# Reading a nanobody interface on a streptococcal UPF0342 protein

The starting design is a 112-residue nanobody that rests all three CDR loops on a mostly helical surface of its target, the UPF0342 protein HF992_08010 from Streptococcus. Every structure and binding effect here is predicted by a model, not measured.

Target sequence: MSENIYDLANHLERAIRKLPEYEAVASAKKEIEQNPEAATLFKEYTDFQAELQGLMQTGQLPSQDLQDRMKELSQRLEANAIVSNYLVKQQQLSVYLSDIERIVFKPLQDLI

Starting nanobody: EVQLVESGGGLVQAGGSLRLSCVASGIKYPGPFLAWYRQPPGNERDWVATIYGRSTNYADSVKGRFTVSRDNAKNTLYLQMNSLEPEDTATYYCWDFSNDIWGQGTLVTVSS

In silico complex, binder last:
């Protein structure tokens, strides 16, 4: 009996979790959780990202005040080695997952 | 160091199409808010389109004619411009919200 498509998807999910890139992000995330200053900064970053996503959903552009807040936050992110390391590792994983996503969606792209 | 380089501008007849590219290097934080702006000759810089993650928004003057997209693996932002009009003549700039940097611009001239 051939595997159904959901079994294959679950196998892929497990394989992604074994990537060195995934493990690097997981490790960096634990370092953030163990450092109160990094954890606070990381929450500010994720809250700010959620705010930006909300603006895009409504079609609004970021105000100058929001741009100033992002610039100040970016300076603090650059200054925090623990959070900066997480963001770098997450970028590396994201590139890898973008490649997988492209493969997964190719059948749909062929029909459009 | 973060840099943005636009390309793909040129001279095109009204009704024609162009595809602009903006290549970014040195970006540390994946998935930022990116935008296209344009500056018509002798005028202020006007917003054209934004992309954040997979969400897109467009100025009313370009809706249905322009499409913004990105390729995270290549750190490249695209602007597909169709059904070009003489009023689209401008220098087109890309903008990275998170780092508050602009590209050098690429000139688009649409002749009647």
């Amino acid at each position: 009996m051939s595997e159904n498509i959901y079994d294959l998807a679950n196998h892929l999910e497990r394989a992604i979790r074994k990537l060195p890139e995934y493990e690097a992000v997981a490790s960096a995330k634990k370092e953030i959780e163990q450092n109160p200053e990094a954890a606070t900064l990381f929450k500010e970053y994720t809250d700010f990202q959620a705010e930006l996503q909300g603006l895009m959903q409504t079609g609004q552009l970021p105000s100058q005040d929001l741009q100033d807040r992002m610039k100040e936050l970016s300076q603090r992110l650059e200054a925090n080695a623990i959070v900066s390391n997480y963001l770098v590792k997450q970028q590396q994983l994201s590139v890898y997952l973008s490649d997988i996503e492209r493969i997964v969606f190719k059948p749909l792209q062929d029909l459009i | 160091e973060v840099q943005l380089v636009e390309s793909g501008g040129g001279l095109v007849q009204a009704g024609g199409s162009l595809r602009l590219s903006c290549v970014a290097s040195g970006i540390k934080y994946p998935g930022p808010f990116l935008a296209w702006y344009r500056q018509p000759p002798g005028n202020e810089r006007d917003w054209v389109a934004t992309i954040y993650g997979r969400s897109t928004n467009y100025a009313d003057s370009v809706k249905g004619r322009f499409t913004v997209s990105r390729d995270n693996a290549k750190n490249t932002l695209y602007l597909q411009m169709n059904s070009l009009e003489p009023e689209d003549t401008a220098t087109y700039y890309c903008w990275d919200f998170s780092n508050d940097i602009w590209g050098q611009g690429t000139l688009v001239t649409v002749s009647s």

Numbering runs sequentially along each chain, with no antibody scheme. The nanobody's Phe33, Tyr52 and Phe97 cover a hydrophobic patch formed by target Leu52, Met56, Pro62 and Met70. Its Tyr29 lies against target Leu77, Glu78 and Leu87, while its Lys28, Arg54 and Asp100 form salt bridges with target Glu78, Glu101 and Lys71, respectively.

Each variant is made from the best design so far and compared with it. Substitutions carry forward only when a variant ranks higher.

## Across the three loops

Problem: The nanobody's Pro30, in CDR1, rests against target Gln91. What does P30I do?

Solution: Computed binding goes down sharply, and the nanobody cannot be placed with confidence. Proline may support the loop's shape in this sequence, but there are no reliable contacts to confirm it.

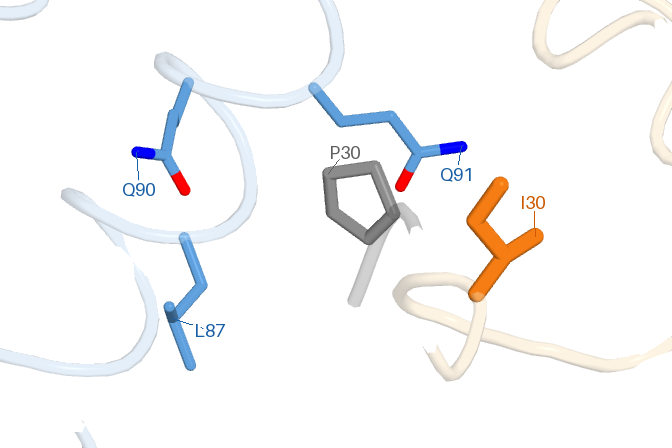
P30I near target Leu87, Gln90 and Gln91, with the old side chain gray, the new one orange and target residues blue. These views use one predicted model apiece and draw its polar contacts as dashes; the text counts only contacts that most of the models share.

Problem: Phe33 in CDR1 touches target Met56 and Pro62, Ser55 in CDR2 touches Met56, and Asp100 in CDR3 pairs with Lys71. How does F33Y/S55F/D100W fare?

Solution: It ranks far lower, with no dependable binding position. Two bulky new rings and the removal of a paired charge could be too much, though no single substitution can be blamed.

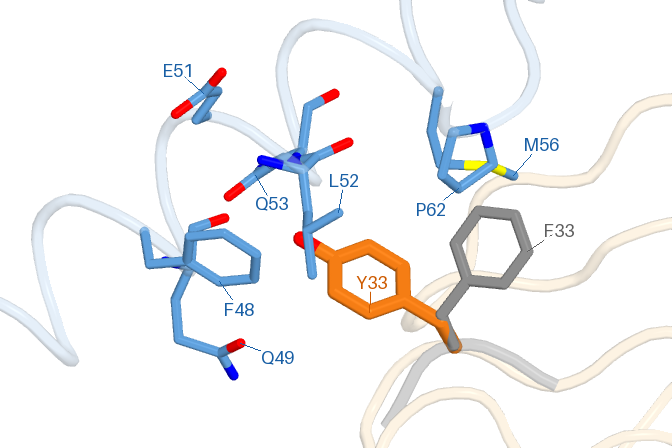
F33Y, overlaid on the earlier design's pose, near target Leu52, Met56 and Pro62.

Problem: Gly53 in CDR2 and Asn99 in CDR3 have no lasting partners, while Phe97 contacts target Phe48, Leu52, Pro62, Leu66, Gln67 and Met70. What follows from G53R/F97M/N99R?

Solution: Predicted binding is much stronger, and this becomes the best design so far. Arg53 hydrogen-bonds to target Gln49, Arg99 forms a salt bridge with Glu78, and Met97 retains Pro62, Gln67 and Met70. Elsewhere, the nanobody's Phe33 reaches target Met70 and its Ala73 reaches Val95, while its Tyr29 leaves Leu77. The new polar pairings plausibly help, but the three substitutions share the credit.

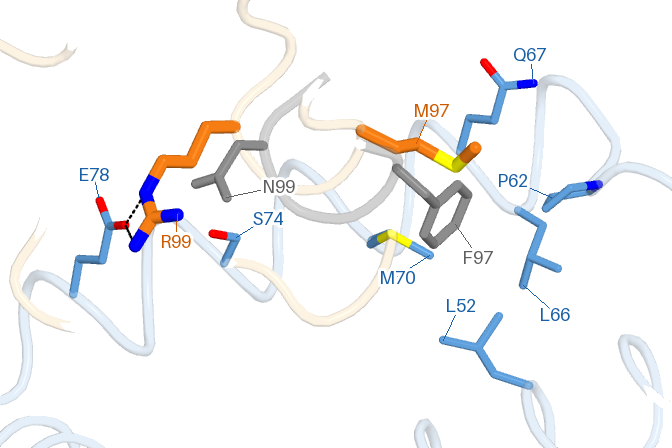
F97M and N99R beside target Pro62, Gln67, Met70 and Glu78.

## Around target Met56

Problem: In CDR2, Thr50 now grazes target Leu61, and Arg54 pairs with Glu101. Does T50R/R54F help or hurt?

Solution: The variant ranks far lower. Arg50 meets target Met56 and hydrogen-bonds to the backbone of Gly59 and Gln60, but Phe54 finds no partner and the nanobody's Phe33 loses Met70. The new bonds apparently cannot repay the lost salt bridge or disturbed packing.

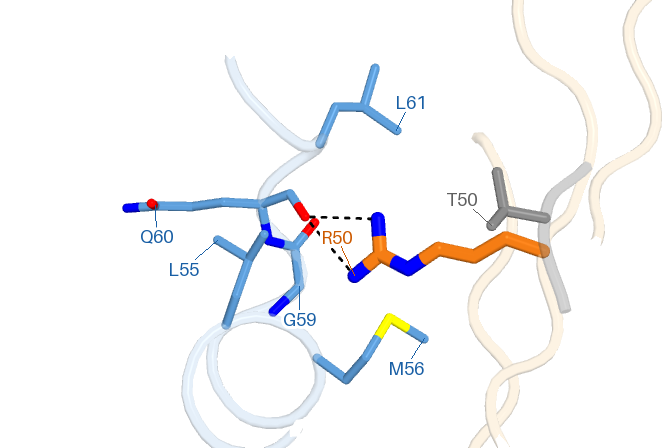
T50R beside target Met56, Gly59, Gln60 and Leu61.

Problem: Lys28 and Thr50 only brush target Val88 and Leu61, respectively. Tyr52 in CDR2 hydrogen-bonds to target Gln49 and covers Leu52 and Met56. Where does K28L/T50W/Y52N land?

Solution: Predicted binding is much weaker. Leu28 stays peripheral, Trp50 spreads over target Met56 and the Gln60 to Pro62 stretch, and Asn52 bonds to Gln53 while giving up Gln49 and Leu52. The nanobody's Phe33 again loses Met70, so crowding from position 50 may matter, as may the missing ring at 52.

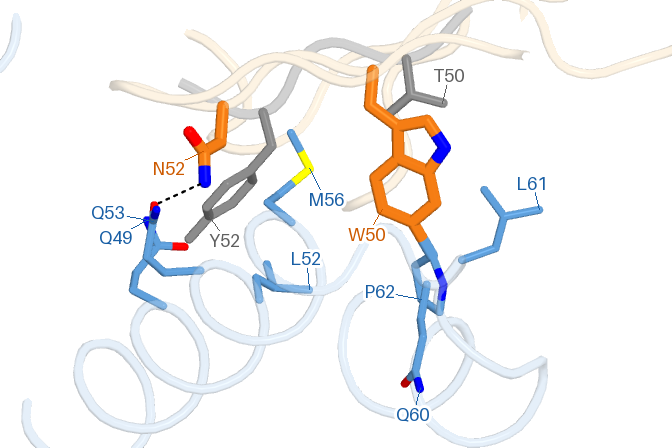
Y52N and T50W near target Gln49, Gln53, Met56 and Leu61.

Problem: The nanobody's Phe33 sits among target Met56, Pro62 and Met70. What happens with F33D?

Solution: Computed binding drops steeply, and no trustworthy pose emerges. Burying a charge among nonpolar side chains is costly, which probably explains the result.

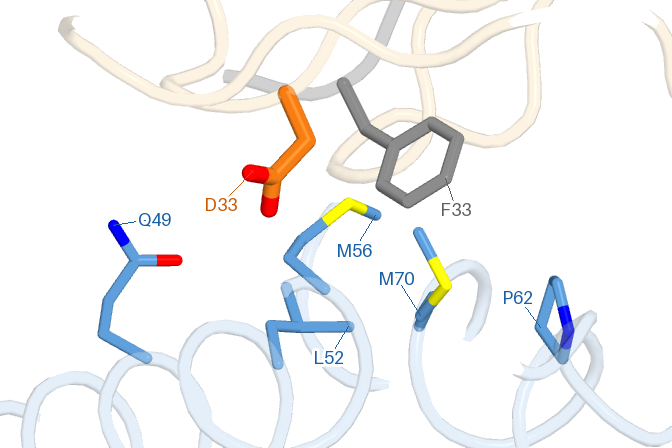
F33D near target Met56, Pro62 and Met70.

Problem: Phe33 occupies that same patch, Ser55 now lacks a stable contact, and Asn57 in CDR2 touches target Gly59. How does F33Y/S55R/N57Y compare?

Solution: It ranks about the same and is not kept. Tyr33 holds target Met56 and Pro62 but not Met70, Tyr57 touches Met56, and Arg55 stays unpaired. The effects may be small, or they may cancel.

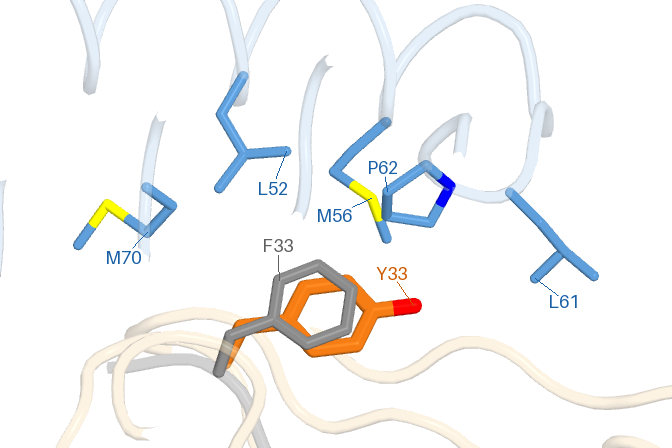
F33Y among target Leu52, Met56, Pro62 and Met70.

## Target Glu78 and the hydrophobic centre

Problem: Arg99 in CDR3 forms a salt bridge with target Glu78. What does R99K change?

Solution: Predicted binding is weaker. Lys99 makes no lasting contact, although the nanobody's Ser55 regains target Met56. Positive charge alone seems insufficient, perhaps because the pairing needs arginine's reach and broad hydrogen-bonding tip.

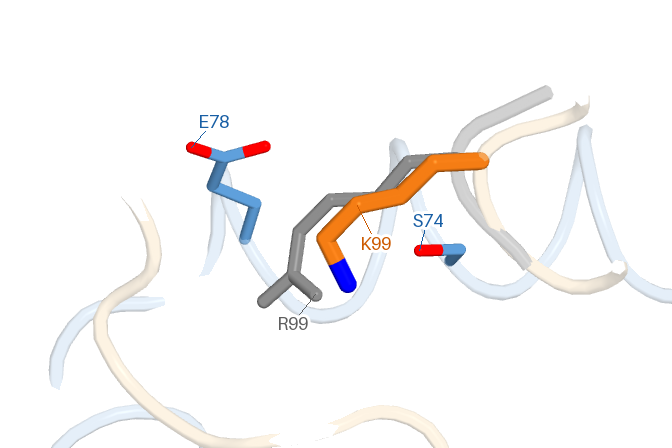
R99K near target Ser74 and Glu78.

Problem: The nanobody's Phe33 still contacts target Met56, Pro62 and Met70. What does F33Y do by itself?

Solution: Computed binding goes up, and the substitution is carried forward. Tyr33 lies against target Leu52 and Pro62, while the nanobody's Thr50, Ser55 and Asn57 settle onto Met56. The hydroxyl may shift the ring enough for CDR2 to close in. In the earlier variants with Tyr33, the other substitutions or a different background presumably mask this benefit.

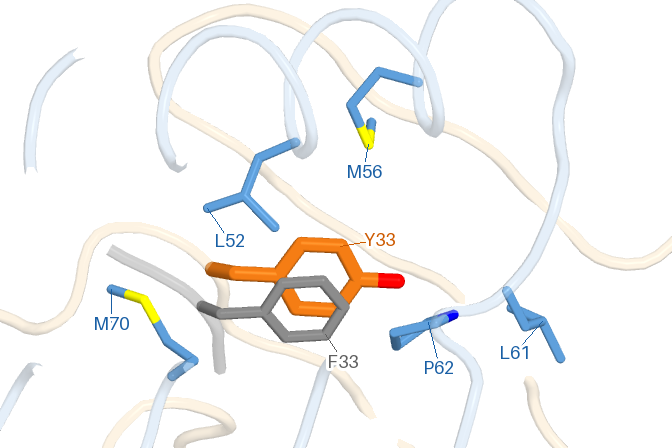
F33Y beside target Leu52, Met56, Leu61 and Pro62.

Problem: Tyr33 touches target Leu52 and Pro62, and Asn57 both touches Met56 and hydrogen-bonds to its backbone. How does Y33F/N57L rank?

Solution: It ranks lower. Phe33 adds target Met56 and Met70, and Leu57 touches Met56 and Gly59, but the backbone bond disappears and the nanobody's Trp95 leaves Pro62. The result fits the preference for tyrosine at 33, with the lost bond possibly adding to the cost.

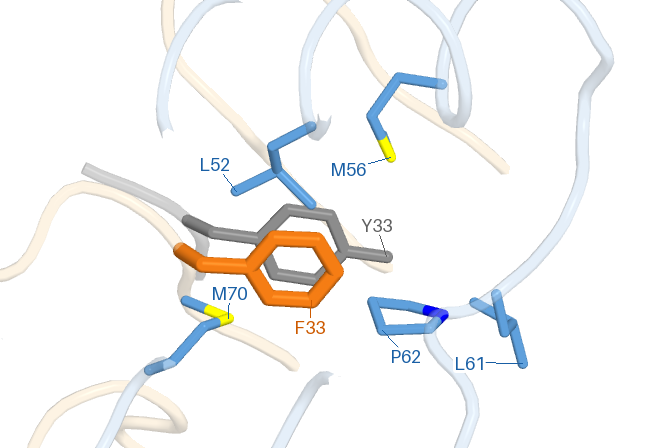
Y33F among target Leu52, Met56, Pro62 and Met70.

## From target Ser74 to Gln91

Problem: Tyr29 in CDR1 leans on target Leu87. What is the effect of Y29Q?

Solution: Predicted binding is far weaker. Gln29 touches target Gln91 instead, while the nanobody's Pro30 loses Gln91 and its Tyr33 loses Leu52. The ring likely anchors CDR1 on a nonpolar surface that suits an amide poorly.

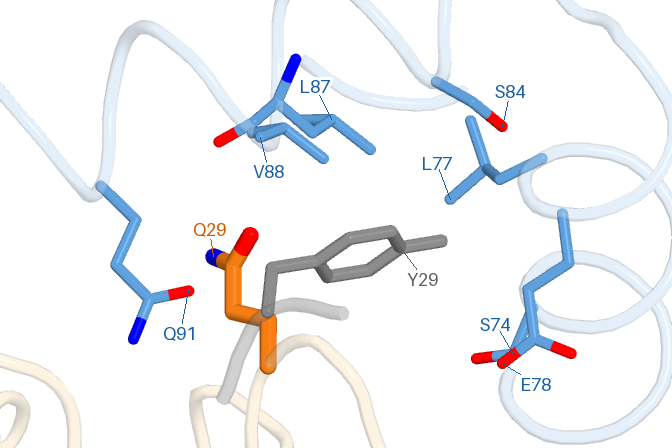
Y29Q near target Leu87, Val88 and Gln91.

Problem: Tyr29 rests on target Leu87, while Tyr52 bonds to the side chain and backbone of Gln49 and contacts Leu52, Gln53 and Met56. What about Y29Q/Y52F?

Solution: Computed binding goes down, though less than with Y29Q alone. Gln29 again moves to target Gln91. Phe52 keeps the packing without the hydrogen bonds, and the nanobody's Ser55 gains a bond to target Gln53. In this background, at least, the hydroxyl at 52 appears dispensable.

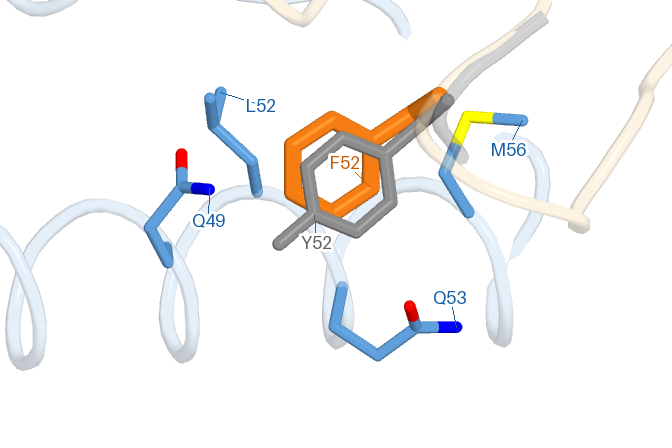
Y52F against target Gln49, Leu52, Gln53 and Met56.

Problem: Ser98 in CDR3 touches target Met70. How does S98Y fare?

Solution: Predicted binding is essentially unchanged, so serine stays. Tyr98 reaches target Met70, Ser74 and Leu77, and its backbone bonds to Ser74. There seems to be room for a ring, but the contacts do not explain why it earns nothing.

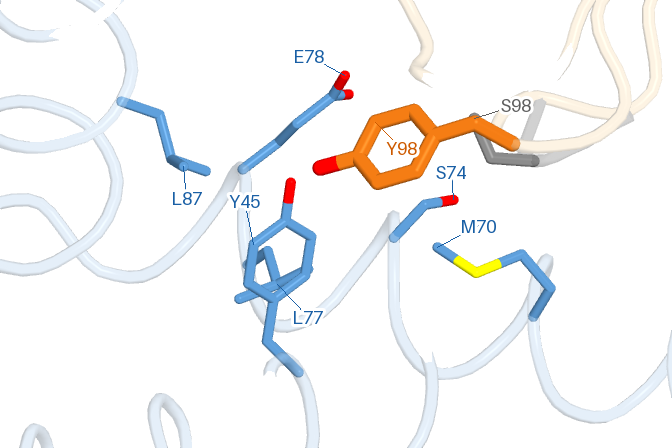
S98Y beside target Met70, Ser74 and Leu77.

Problem: In CDR1, Pro30 rests on target Gln91, and Gly31 has no regular partner. What does P30I/G31N do?

Solution: The variant ranks higher and becomes the best design so far. The Ile30 backbone and framework Asn75 both hydrogen-bond to target Gln91. The nanobody's Tyr29 gains Val88, its Ser55 leaves Met56, and Asn31 stays unpaired. Unlike proline, isoleucine has a backbone NH and more freedom, which may let the loop resettle. Since P30I alone ranks far lower in the starting design, the gain probably depends on Asn31 or on the substitutions kept since then.

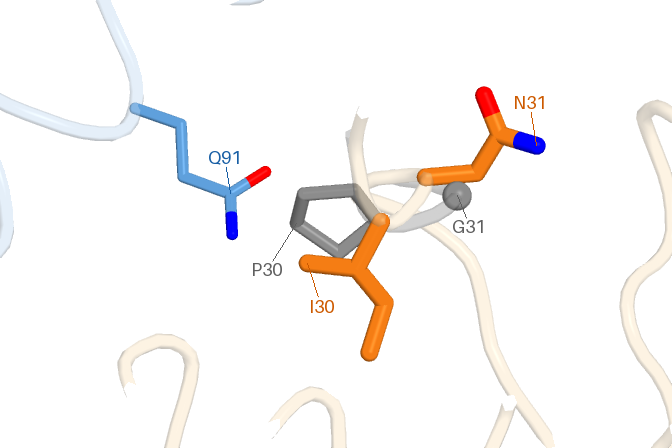
P30I and G31N near target Gln91.

## The polar contacts of CDR2 and CDR3

Problem: Arg53 bonds to target Gln49, Arg54 pairs with Glu101, and Thr56 skims the target's Met56. Where does R53E/R54L/T56N rank?

Solution: It ranks far lower. Glu53 and Leu54 hardly reach the former partners, and Asn56 has none. The nanobody's Asn57 also loses its packing against target Met56, and its Met97 loses a contact with Leu52. Removing both arginines is the likely cost, although the substitutions are not separated here.

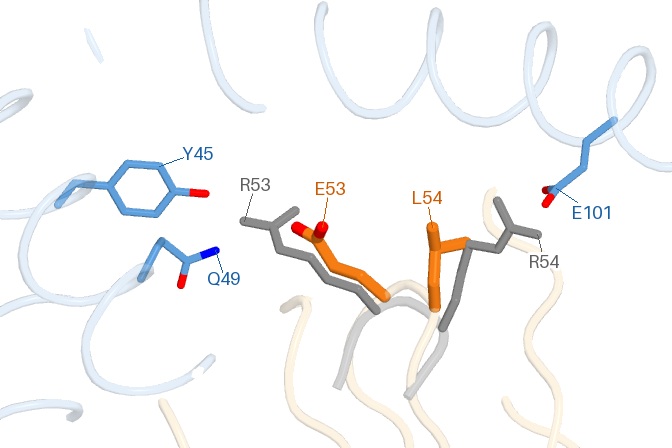
R53E and R54L near target Tyr45, Gln49 and Glu101.

Problem: Arg53 hydrogen-bonds to target Gln49, and Asn57 to the backbone of Met56. What comes of R53G/N57L?

Solution: Predicted binding is weaker. Gly53 makes no stable contact, and Leu57 touches target Met56 and Gly59 without a hydrogen bond. The nanobody's Tyr33 and Trp95 lose Leu52 and Pro62, respectively, suggesting that these polar bonds help seat the hydrophobic centre.

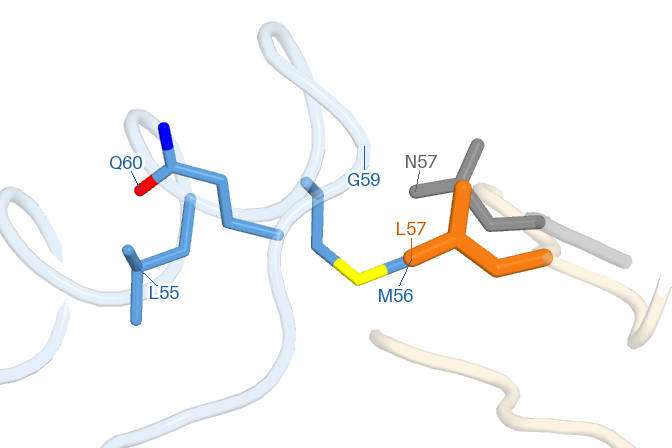
N57L beside target Leu55, Met56, Gly59 and Gln60.

Problem: Asn57 holds the backbone of target Met56, while Ser98 touches Met70 and now bonds through its own backbone to Ser74. How does N57D/S98D compare?

Solution: Computed binding goes down. Asp57 only grazes target Met56 and Gly59, Asp98 keeps Met70 but loses the Ser74 bond, and the nanobody's Tyr29 leaves Val88. Aspartate lacks asparagine's side-chain hydrogen-bond donor, and charges beside these methionines may also be unfavorable.

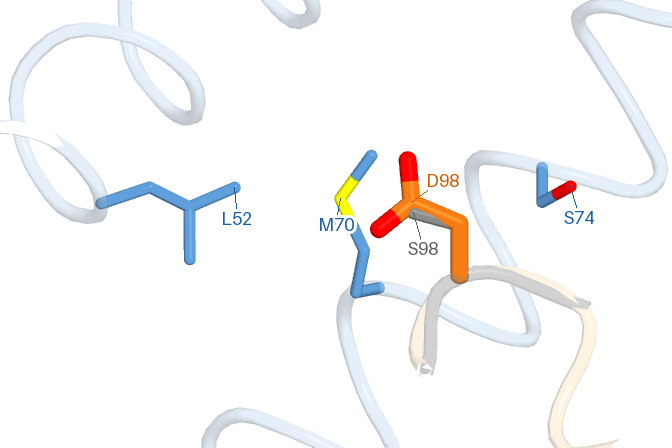
S98D near target Leu52, Met70 and Ser74.

## The whole interface

The overall best design carries P30I/G31N/F33Y/G53R/F97M/N99R. It ranks far higher than the start, and its interface is predicted with confidence.

Final nanobody: EVQLVESGGGLVQAGGSLRLSCVASGIKYINPYLAWYRQPPGNERDWVATIYRRSTNYADSVKGRFTVSRDNAKNTLYLQMNSLEPEDTATYYCWDMSRDIWGQGTLVTVSS

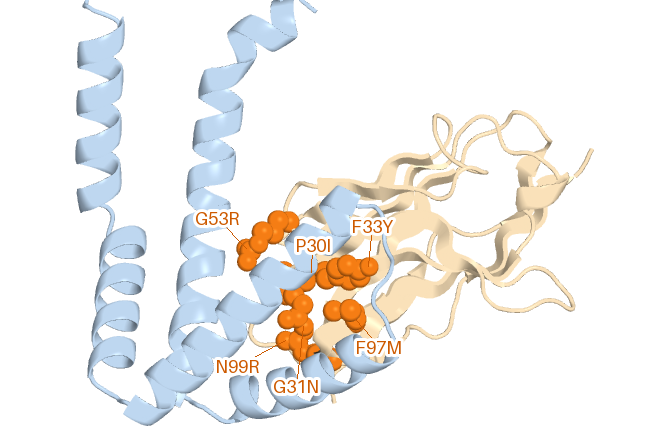
The final complex, with the target pale blue, the nanobody pale orange and side chains that differ from the start as orange spheres.

The predictions favor a binder that covers target Leu52, Met56, Pro62 and Met70 with aromatic and nonpolar side chains: tyrosine at 33, a ring at 52 and, in the combination tested, methionine at 97. Binder Tyr29 provides a second anchor on target Leu87 and Val88. Beside it, Ile30 and Asn31 are favored as a pair, with the loop backbone bonding to target Gln91.

Around this centre, the predictions favor well-matched polar partners: arginines at 53, 54 and 99 for target Gln49, Glu101 and Glu78, and Asn57 for the Met56 backbone. Binder Asp100 pairs with target Lys71 in the best design too. Of these positions, only 99 is tested alone.

On their own, aspartate at 33, glutamine at 29 and lysine at 99 each weaken predicted binding. Evidence from combined substitutions also argues against bulky residues at 50, against losing the CDR2 arginines, and against leucine or aspartate at 57. Extra contact is no guarantee of a gain, as tyrosine at 98 shows, so judge each substitution also by what its neighbours gain or lose.